The starting design is a 93-residue minibinder that lays its third and fourth helices against a thioredoxin family protein from Burkholderiales.

Target sequence: MQVVCLCAEWCGTCRDWRPVIDALARAHPQVRWRWLDIEDEADLLGDLDVETLPTLLVGRGDRVLFFGSVLPKAELVKRLVESLATQEHAAAVDGDVAALWQRLR

Starting binder sequence: GPLPPLSPREAERVEARRPEAEARMAKARALLPGEKRRSFEEVIAGGEEPESEYSDEYIYEQLFQVLYGHPEFDMQFIVNLISDIIDLIRLAA

In silico complex, binder last:
């Protein structure tokens, strides 16, 4: 399972996210974590418009499991990651999100 | 941290998505147990914060505790629903 954090340097909330995600990454070593700067990696995003930062993209294999913005609260993100780790079905997402996942997997 | 202020462009986009947001809210209410069928405005107001202190974090926490763990709601639905509610509250302010 891979968790991709979509962020930008100008986003103050993204800076608050970093220590939360780093702690969760240490607690979940089986999960791959990736930071993606939406301005530096605009080619990967293609036509995808990320309206809110930070945004999480979570997938496993060919499946997108989650795409959305969540608050930088350790317990909330922990419950999210743990719930998604056992989720069997794909999330219903826009084609642009699915295309981004295919480029990142 | 709190979401950015709602711009006029954001307000137009939220208003355009209102039917979808209300449909998702109606689906959630139909699936919740009777005691949890209160309006989402009532769930938020049932917390201990005064209305002037309603942050995105407070609203998220109040709604998440009602929605999380329910077998009919996956995490994508829960996050989308809370986002809809917050957007509509920001639009009405």
């Amino acid at each position: 399972m891979q968790v991709v954090c979509l962020c930008a340097e100008w986003c103050g909330t993204c800076r608050d996210w970093r220590p939360v995600i780093d702690a969760l990454a240490r607690a979940h070593p089986q999960v791959r974590w990736r930071w993606l700067d939406i301005e530096d990696e605009a080619d990967l995003l293609g036509d995808l418009d990320v309206e809110t930062l930070p945004t999480l993209l979570v997938g496993r294999g060919d499946r997108v499991l989650f795409f959305g913005s969540v608050l930088p609260k350790a317990e909330l993100v922990k419950r999210l990651v743990e719930s998604l780790a056992t989720q069997e079905h794909a999330a219903a997402v826009d084609g642009d999100v699915a295309a981004l996942w295919q480029r990142l997997r | 941290g709190p979401l950015p202020p709602l711009s006029p462009r954001e307000a137009e986009r939220v208003e355009a998505r209102r039917p979808e947001a209300e449909a998702r809210m109606a689906k959630a209410r139909a699936l919740l147990p009777g005691e949890k069928r209160r309006s989402f405005e009532e769930v938020i107001a049932g917390g201990e914060e005064p209305e002037s202190e309603y942050s995105d974090e407070y609203i998220y926490e109040q709604l998440f505790q009602v929605l999380y763990g329910h077998p009919e709601f996956d995490m994508q639905f829960i996050v989308n629903l809370i986002s809809d509610i917050i957007d509509l509250i920001r639009l009405a302010a």

Binder helix 3 meets target Leu71, Leu76 and Arg79, while helix 4 covers target Phe66, Val70 and Leu80. All structures and outcomes here are computed, and none has been confirmed by experiment. Each variant is made from the best design so far, called the parent, and replaces it only if predicted to bind better.

## Variant 1

Binder Val79, in helix 4, rests against target Phe66 and Val70. Does the Val79→Met variant outperform the parent in predicted binding?

Prediction: No, they perform alike. Methionine keeps both contacts and adds target Leu80, but binder Glu57, Phe64 and Tyr68 each lose a contact, which may cancel the gain.

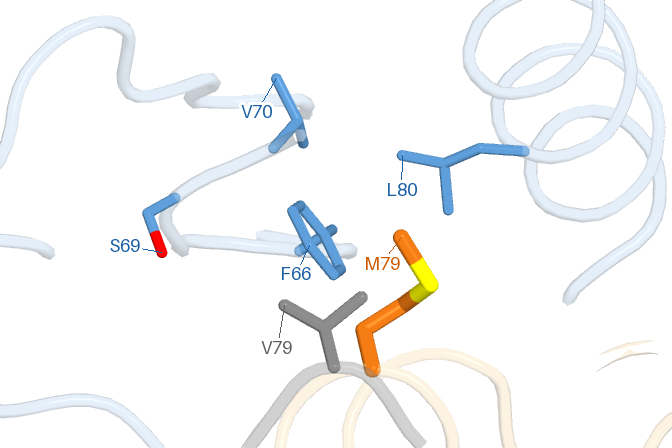
Val79→Met, with the old side chain gray, the new one orange, and target Phe66, Ser69, Val70 and Leu80 blue. Dashes in these pictures mark polar contacts in a single prediction; only those that persist from model to model count as bonds in the text.

## Variant 2

Binder Met75, in helix 4, lies against target Leu80 and Ser83. True or false: Met75→Leu changes predicted binding very little.

Prediction: False; binding deteriorates. The variant cannot be placed reliably on the target, so there are no contacts to explain the decline.

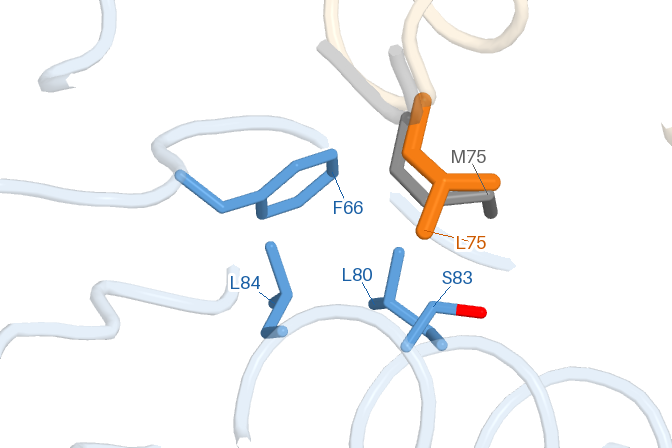
Met75→Leu beside target Phe66, Leu80, Ser83 and Leu84.

## Variant 3

Binder Tyr60, in helix 3, touches target Leu71 and Leu76, and the binder's loop residue Tyr68 touches target Arg79. Binder Ser83, in helix 4, has no stable partner. If you tried Tyr60→His, Tyr68→Arg and Ser83→Leu together, what would you anticipate?

Prediction: An improvement, and all three carry forward. His60 keeps the tyrosine's contacts, Arg68 makes no lasting one, and Leu83 settles against target Ser69 and Val70. This added nonpolar contact may outweigh losses elsewhere, including binder Arg13's salt bridge to target Glu51, but this variant alone cannot assign the credit.

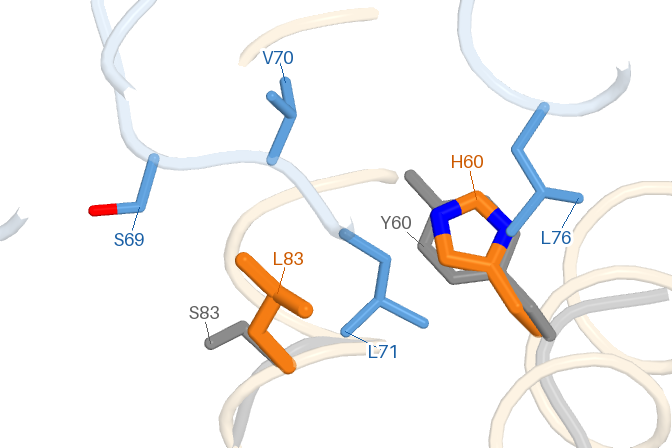
Tyr60→His and Ser83→Leu near target Ser69, Val70, Leu71 and Leu76, with the old binder overlaid on the new pose.

## Variant 4

In helix 3, binder Glu61 forms a salt bridge with target Arg79, which binder Gln65 only grazes. Binder Val79 now touches target Phe66 and Leu80. What is the expected effect of Glu61→Asp, Gln65→Asn and Val79→Met on binding?

Prediction: Negative. Asp61 keeps the salt bridge, Asn65 hydrogen-bonds to target Arg79, and Met79 keeps the valine's partners. Binder Arg68 also comes near target Arg79, so repulsion may contribute, though no single substitution can be blamed.

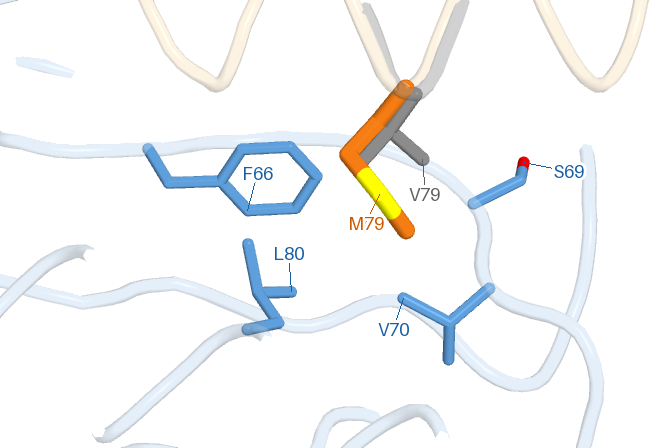
Val79→Met among target Phe66, Ser69, Val70 and Leu80.

## Variant 5

Binder Gln65 makes only glancing contact with target Arg79. Does the Gln65→Asp variant outperform the parent in predicted binding?

Prediction: Yes, it outperforms, and it becomes the parent. Asp65 forms a salt bridge with target Arg79, and helix 3 gains further contacts with that residue and target Leu76. A negative charge facing the arginine probably helps seat the helix.

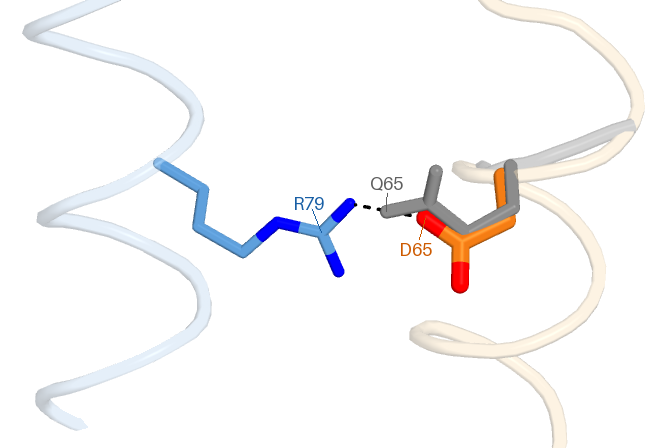
Gln65→Asp next to target Arg79.

## Variant 6

Binder Val79 sits against target Phe66 and Leu80. True or false: Val79→Trp changes predicted binding very little.

Prediction: False; binding deteriorates sharply. Tryptophan adds target Val70 and Leu76 and a hydrogen bond to the backbone of target Ser69, yet binder Leu83 and Glu61 lose contacts. The bulky ring probably makes its own contacts at the expense of the surrounding fit.

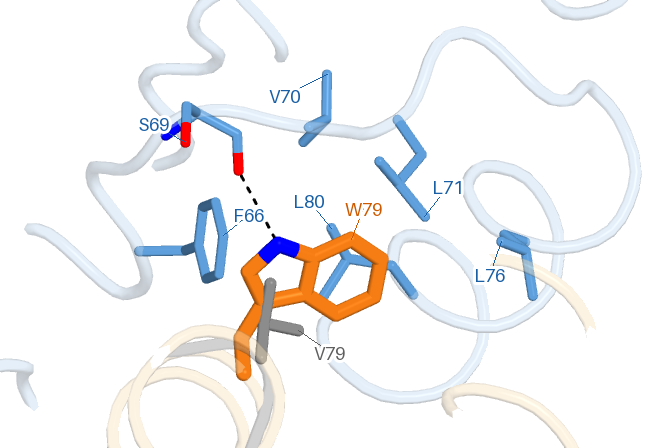
Val79→Trp amid target Phe66, Ser69, Val70, Leu71, Leu76 and Leu80.

## Variant 7

Binder His60 leans on target Leu71 and Leu76. If you tried His60→Tyr, what outcome would you anticipate?

Prediction: Essentially no change, so His60 stays. Tyrosine touches the same two leucines, suggesting that either flat ring serves and that the gain in variant 3 comes from its other substitutions.

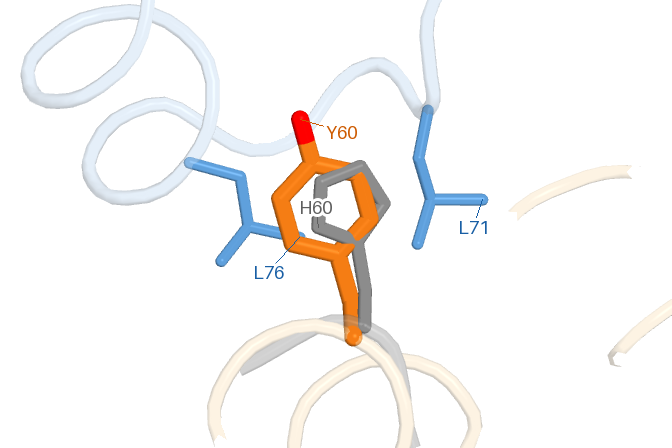
His60→Tyr with target Leu71 and Leu76.

## Variant 8

Binder Arg17, in helix 1, has no regular target partner. Binder Asp56, in helix 3, touches target Leu71, and binder Val79 touches target Phe66 and Leu80. What is the expected effect of Arg17→His, Asp56→Trp and Val79→Leu on binding?

Prediction: Strongly negative. No dependable arrangement of the complex emerges. Enlarging two interface residues at once could cause crowding, but the cause is unresolved.

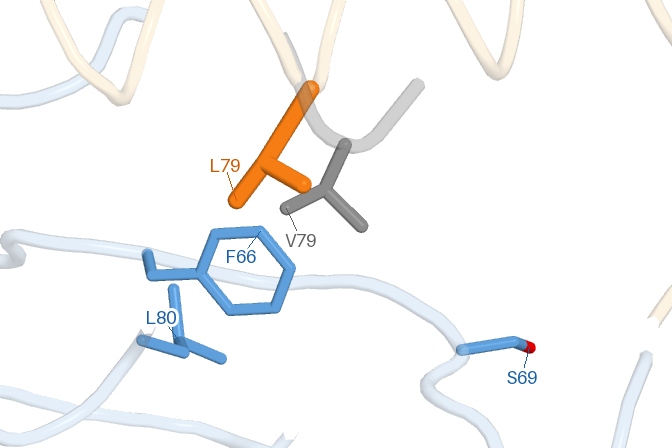
Val79→Leu near target Phe66, Ser69 and Leu80.

## Variant 9

Binder Asp65 pairs with target Arg79, the binder's loop residue Asp74 touches target His89, and binder Leu83 touches target Ser69 and Leu71. Does a variant with Asp65→Glu, Asp74→Ser and Leu83→Ile outperform the parent in predicted binding?

Prediction: No, it underperforms. Glu65 loses the salt bridge despite keeping the charge, Ser74 only brushes target His89, and Ile83 lies on target Val70 and Leu71. The lost bridge is a plausible cause, although the three effects cannot be separated.

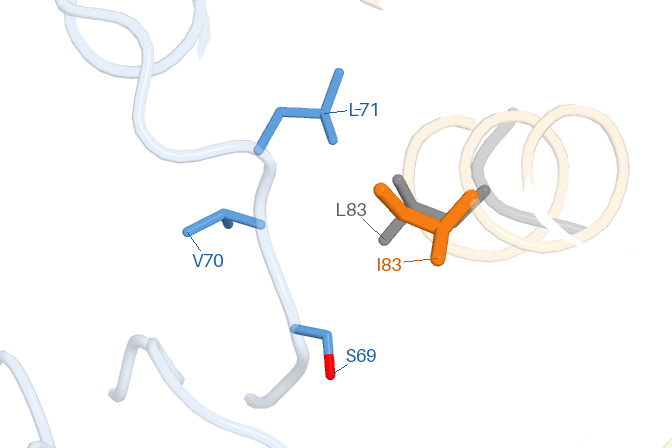
Leu83→Ile beside target Ser69, Val70 and Leu71.

## Variant 10

The ring of binder His60 contacts target Leu71 and Leu76. True or false: His60→Leu changes predicted binding very little.

Prediction: False; binding deteriorates greatly. Leucine keeps target Leu76 but trades target Leu71 for Pro72 and Lys73, while binder Asp56, Glu57 and Leu83 each lose a contact. Shape seems to matter more here than hydrophobicity, with a branched side chain standing in poorly for the ring.

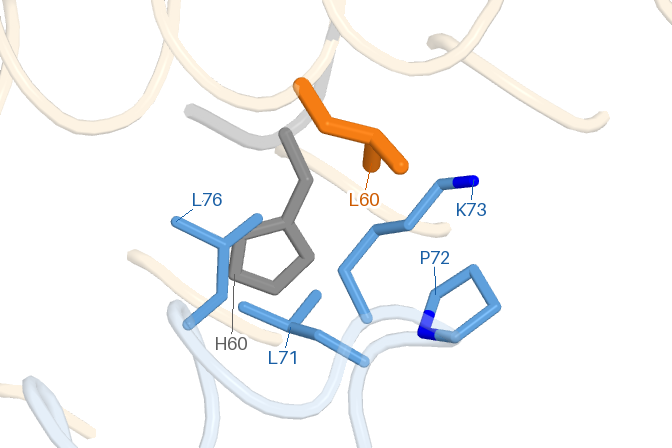
His60→Leu among target Leu71, Pro72, Lys73 and Leu76.

## Variant 11

Binder His60 touches target Leu71 and Leu76, and binder Arg68 lies near target Arg79. Binder Gln76, in helix 4, touches target Phe66 and Ala91 and hydrogen-bonds to the backbone of target Phe67. What would you anticipate from His60→Phe, Arg68→Val and Gln76→Asn?

Prediction: A large decline. Phe60 retains both leucines, Val68 skims target Ser83, and Asn76 keeps the hydrogen bond but loses target Ala91. The shorter amide may fit less well, but these modest changes do not explain so large a drop.

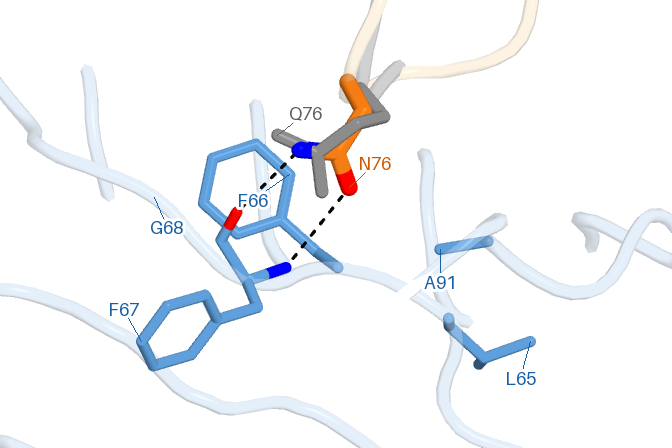
Gln76→Asn with target Phe66, Phe67 and Ala91.

## Variant 12

Binder Met75 now touches target Leu80, Ser83 and Leu84, and makes a backbone hydrogen bond to target Gln87. What is the expected effect of Met75→Leu on binding in this parent?

Prediction: Neutral, so Met75 stays. Leucine keeps the three packing partners, though not the hydrogen bond. The contrast with variant 2 suggests that an interface better supported elsewhere can absorb this substitution.

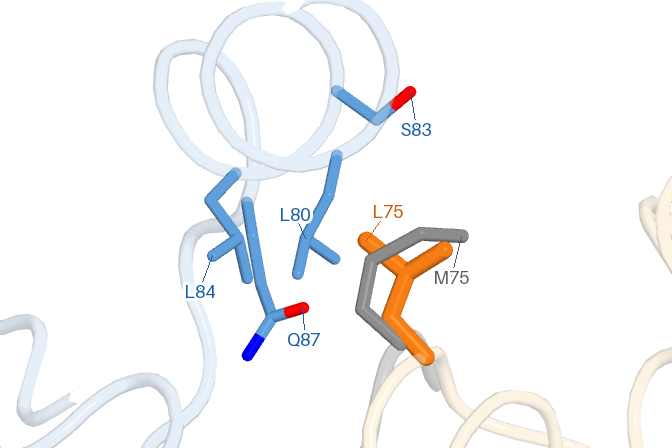
Met75→Leu near target Leu80, Ser83, Leu84 and Gln87.

## Variant 13

Binder Leu83 covers target Ser69 and Leu71. Does the Leu83→Ser variant outperform the parent in predicted binding?

Prediction: No, it underperforms by a wide margin. Serine scarcely reaches target Ser69, and binder Glu57, Met75 and Val79 each lose a contact. Leucine's nonpolar bulk appears to steady the wider interface, which points to Ser83→Leu as the likely main contributor in variant 3.

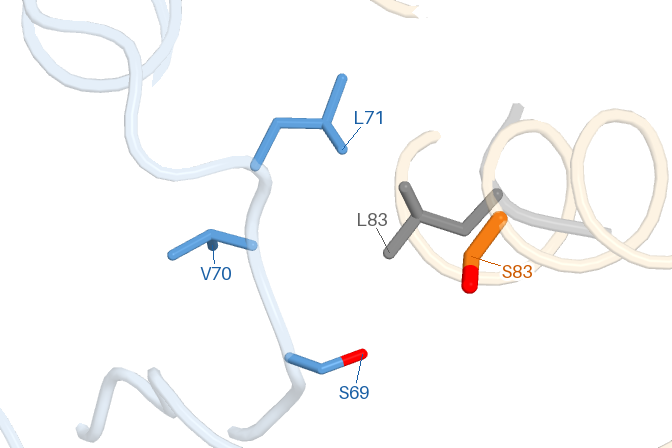
Leu83→Ser alongside target Ser69, Val70 and Leu71.

## Variant 14

Binder Arg13, in helix 1, now just grazes target Thr52. True or false: Arg13→Asn changes predicted binding very little.

Prediction: True, and Arg13 stays. Asparagine has no persistent target contact, and there is probably little to lose at this peripheral position.

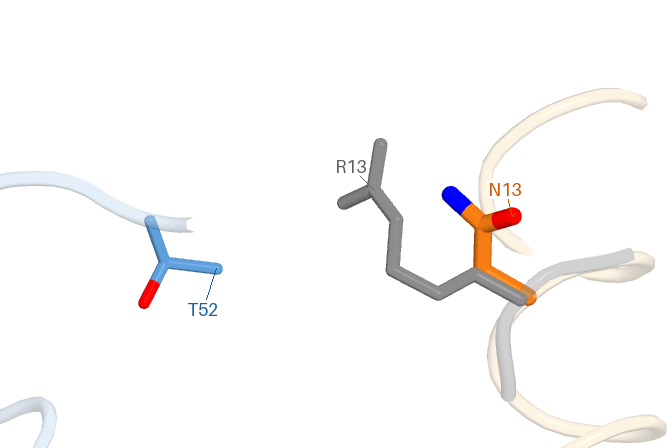
Arg13→Asn near target Thr52.

## Variant 15

Binder Glu57, in helix 3, touches target Lys73 and Leu76, and binder Asp74 touches target His89. Binder Met75 engages target Leu80, Ser83, Leu84 and Gln87. If you tried Glu57→Ile, Asp74→His and Met75→Tyr, what would you anticipate?

Prediction: A steep decline. The binder's placement becomes too uncertain to read contacts from. Tyrosine may be too bulky for the methionine's site, but either other substitution could be responsible.

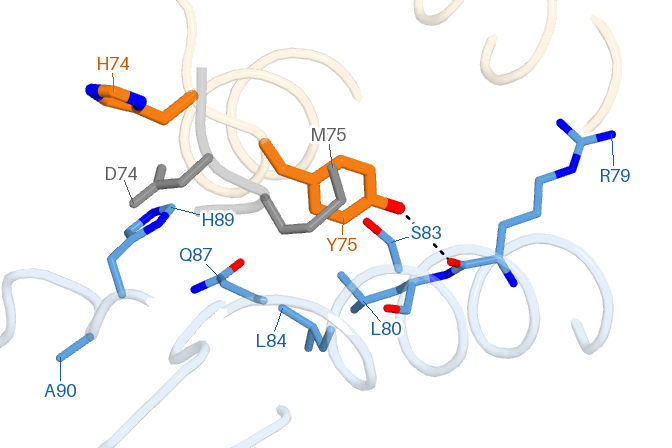
Met75→Tyr and Asp74→His with target Leu80, Ser83, Leu84, Gln87 and His89.

## Variant 16

Binder Arg68 sits in a loop close to target Arg79. What is the expected effect of Arg68→Met on binding?

Prediction: Positive, and Met68 carries forward. Methionine only lightly touches target Arg79 and Ser83, while binder Phe64 regains target Leu76 and a few other contacts lapse. The benefit probably comes more from relieving repulsion between two positive charges than from the methionine's own packing.

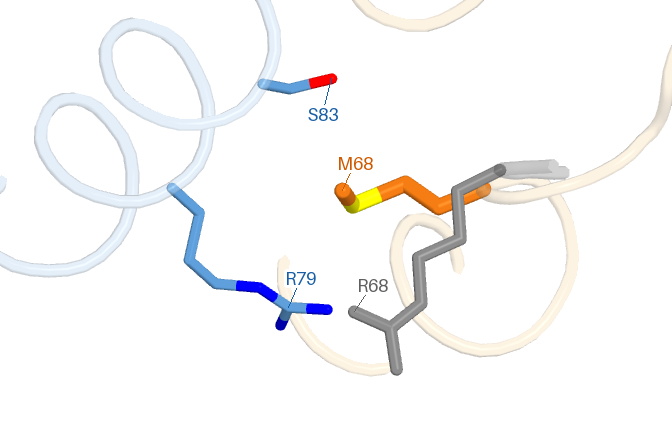
Arg68→Met beside target Arg79 and Ser83.

## Variant 17

Binder Gln76 rests on target Phe66 and hydrogen-bonds to the backbone of target Phe67. Does the Gln76→Arg variant outperform the parent in predicted binding?

Prediction: No, it falls far short. Arginine bonds instead to the backbone of target Leu65 and His89, and the binder shifts. Salt bridges form with target Glu51, but binder Asp65 loses its bridge to target Arg79, and binder Asp74 and Met75 also lose contacts. The long, charged side chain apparently cannot fit where glutamine does.

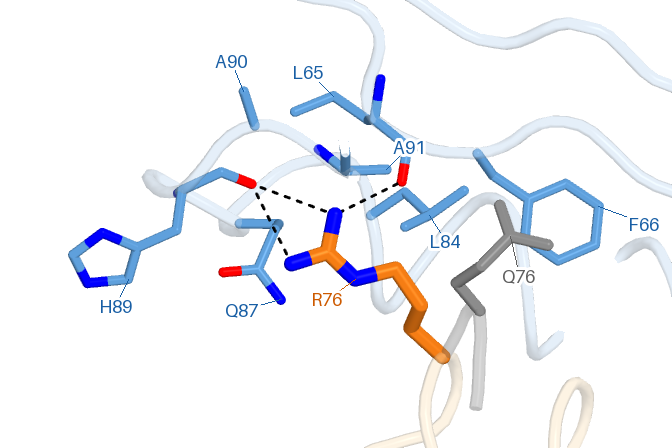
Gln76→Arg among target Leu65, Phe66, Leu84, Gln87, His89 and Ala91.

## Variant 18

Binder Arg13 brushes target Glu51 and Thr52, binder His60 touches target Leu71 and Leu76, and binder Gln76 engages target Phe66 and Phe67. True or false: combining Arg13→Leu, His60→Trp and Gln76→Met changes predicted binding very little.

Prediction: False; binding deteriorates severely. The modelled complex has no trustworthy geometry. Methionine lacks glutamine's hydrogen-bonding amide and tryptophan may overfill the histidine's site, but neither explanation is tested alone.

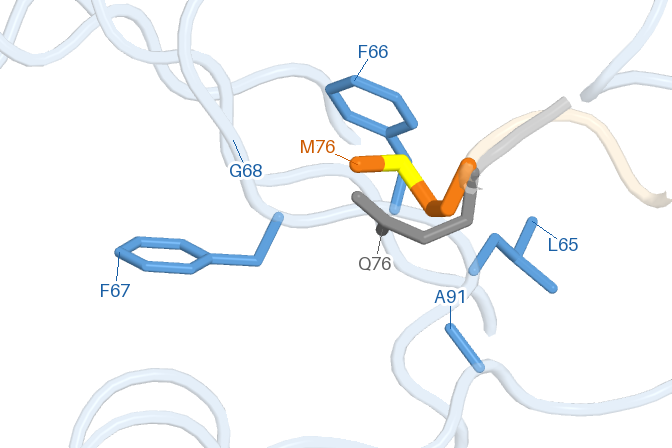
Gln76→Met near target Phe66, Phe67 and Ala91, with the variant overlaid on the parent's pose.

## Variant 19

With Met68 in the parent, binder His60 still lies on target Leu71 and Leu76. If you tried His60→Leu here, what would you anticipate?

Prediction: A large decline. Leucine touches only target Pro72, while binder Asp56 loses target Leu71 and binder Leu83 loses target Ser69. As in variant 10, leucine seems unable to span the two target leucines as the ring does.

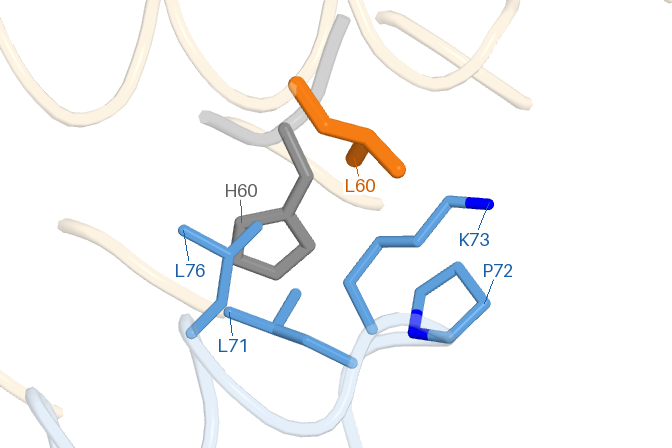
His60→Leu with target Leu71, Pro72, Lys73 and Leu76.

## What the predictions favor

The best design overall is variant 16, which differs from the start by Tyr60→His, Gln65→Asp, Tyr68→Met and Ser83→Leu. It is predicted to bind far better than the start, and its interface is modelled with confidence.

Final binder sequence: GPLPPLSPREAERVEARRPEAEARMAKARALLPGEKRRSFEEVIAGGEEPESEYSDEYIHEQLFDVLMGHPEFDMQFIVNLILDIIDLIRLAA

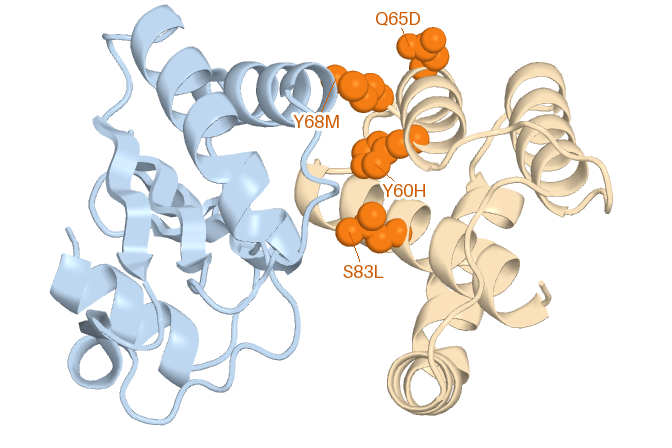
The whole final complex, with the target pale blue, the binder pale orange and the side chains that differ from the start as orange spheres.

The predictions favor a binder that fits closely over the target's nonpolar surface of Phe66, Val70, Leu71, Leu76 and Leu80. On binder helix 4, that means leucine at position 83 against target Ser69 and Val70, and glutamine at 76 to hydrogen-bond with the backbone of target Phe67. Valine suffices at binder position 79, where methionine adds nothing. Methionine is the safer choice at 75, since leucine is tolerated in only one of two parents.

On binder helix 3, the predictions favor a histidine or tyrosine ring at position 60 across target Leu71 and Leu76, and aspartate at 65 to pair with target Arg79. In the following loop, uncharged methionine is preferred to arginine at 68.

They argue against a positive charge beside target Arg79, and against giving the binder leucine at 60, arginine at 76, tryptophan at 79 or serine at 83. A side chain that preserves its neighbors' fit is expected to serve better than a larger one that gains contacts by displacing theirs.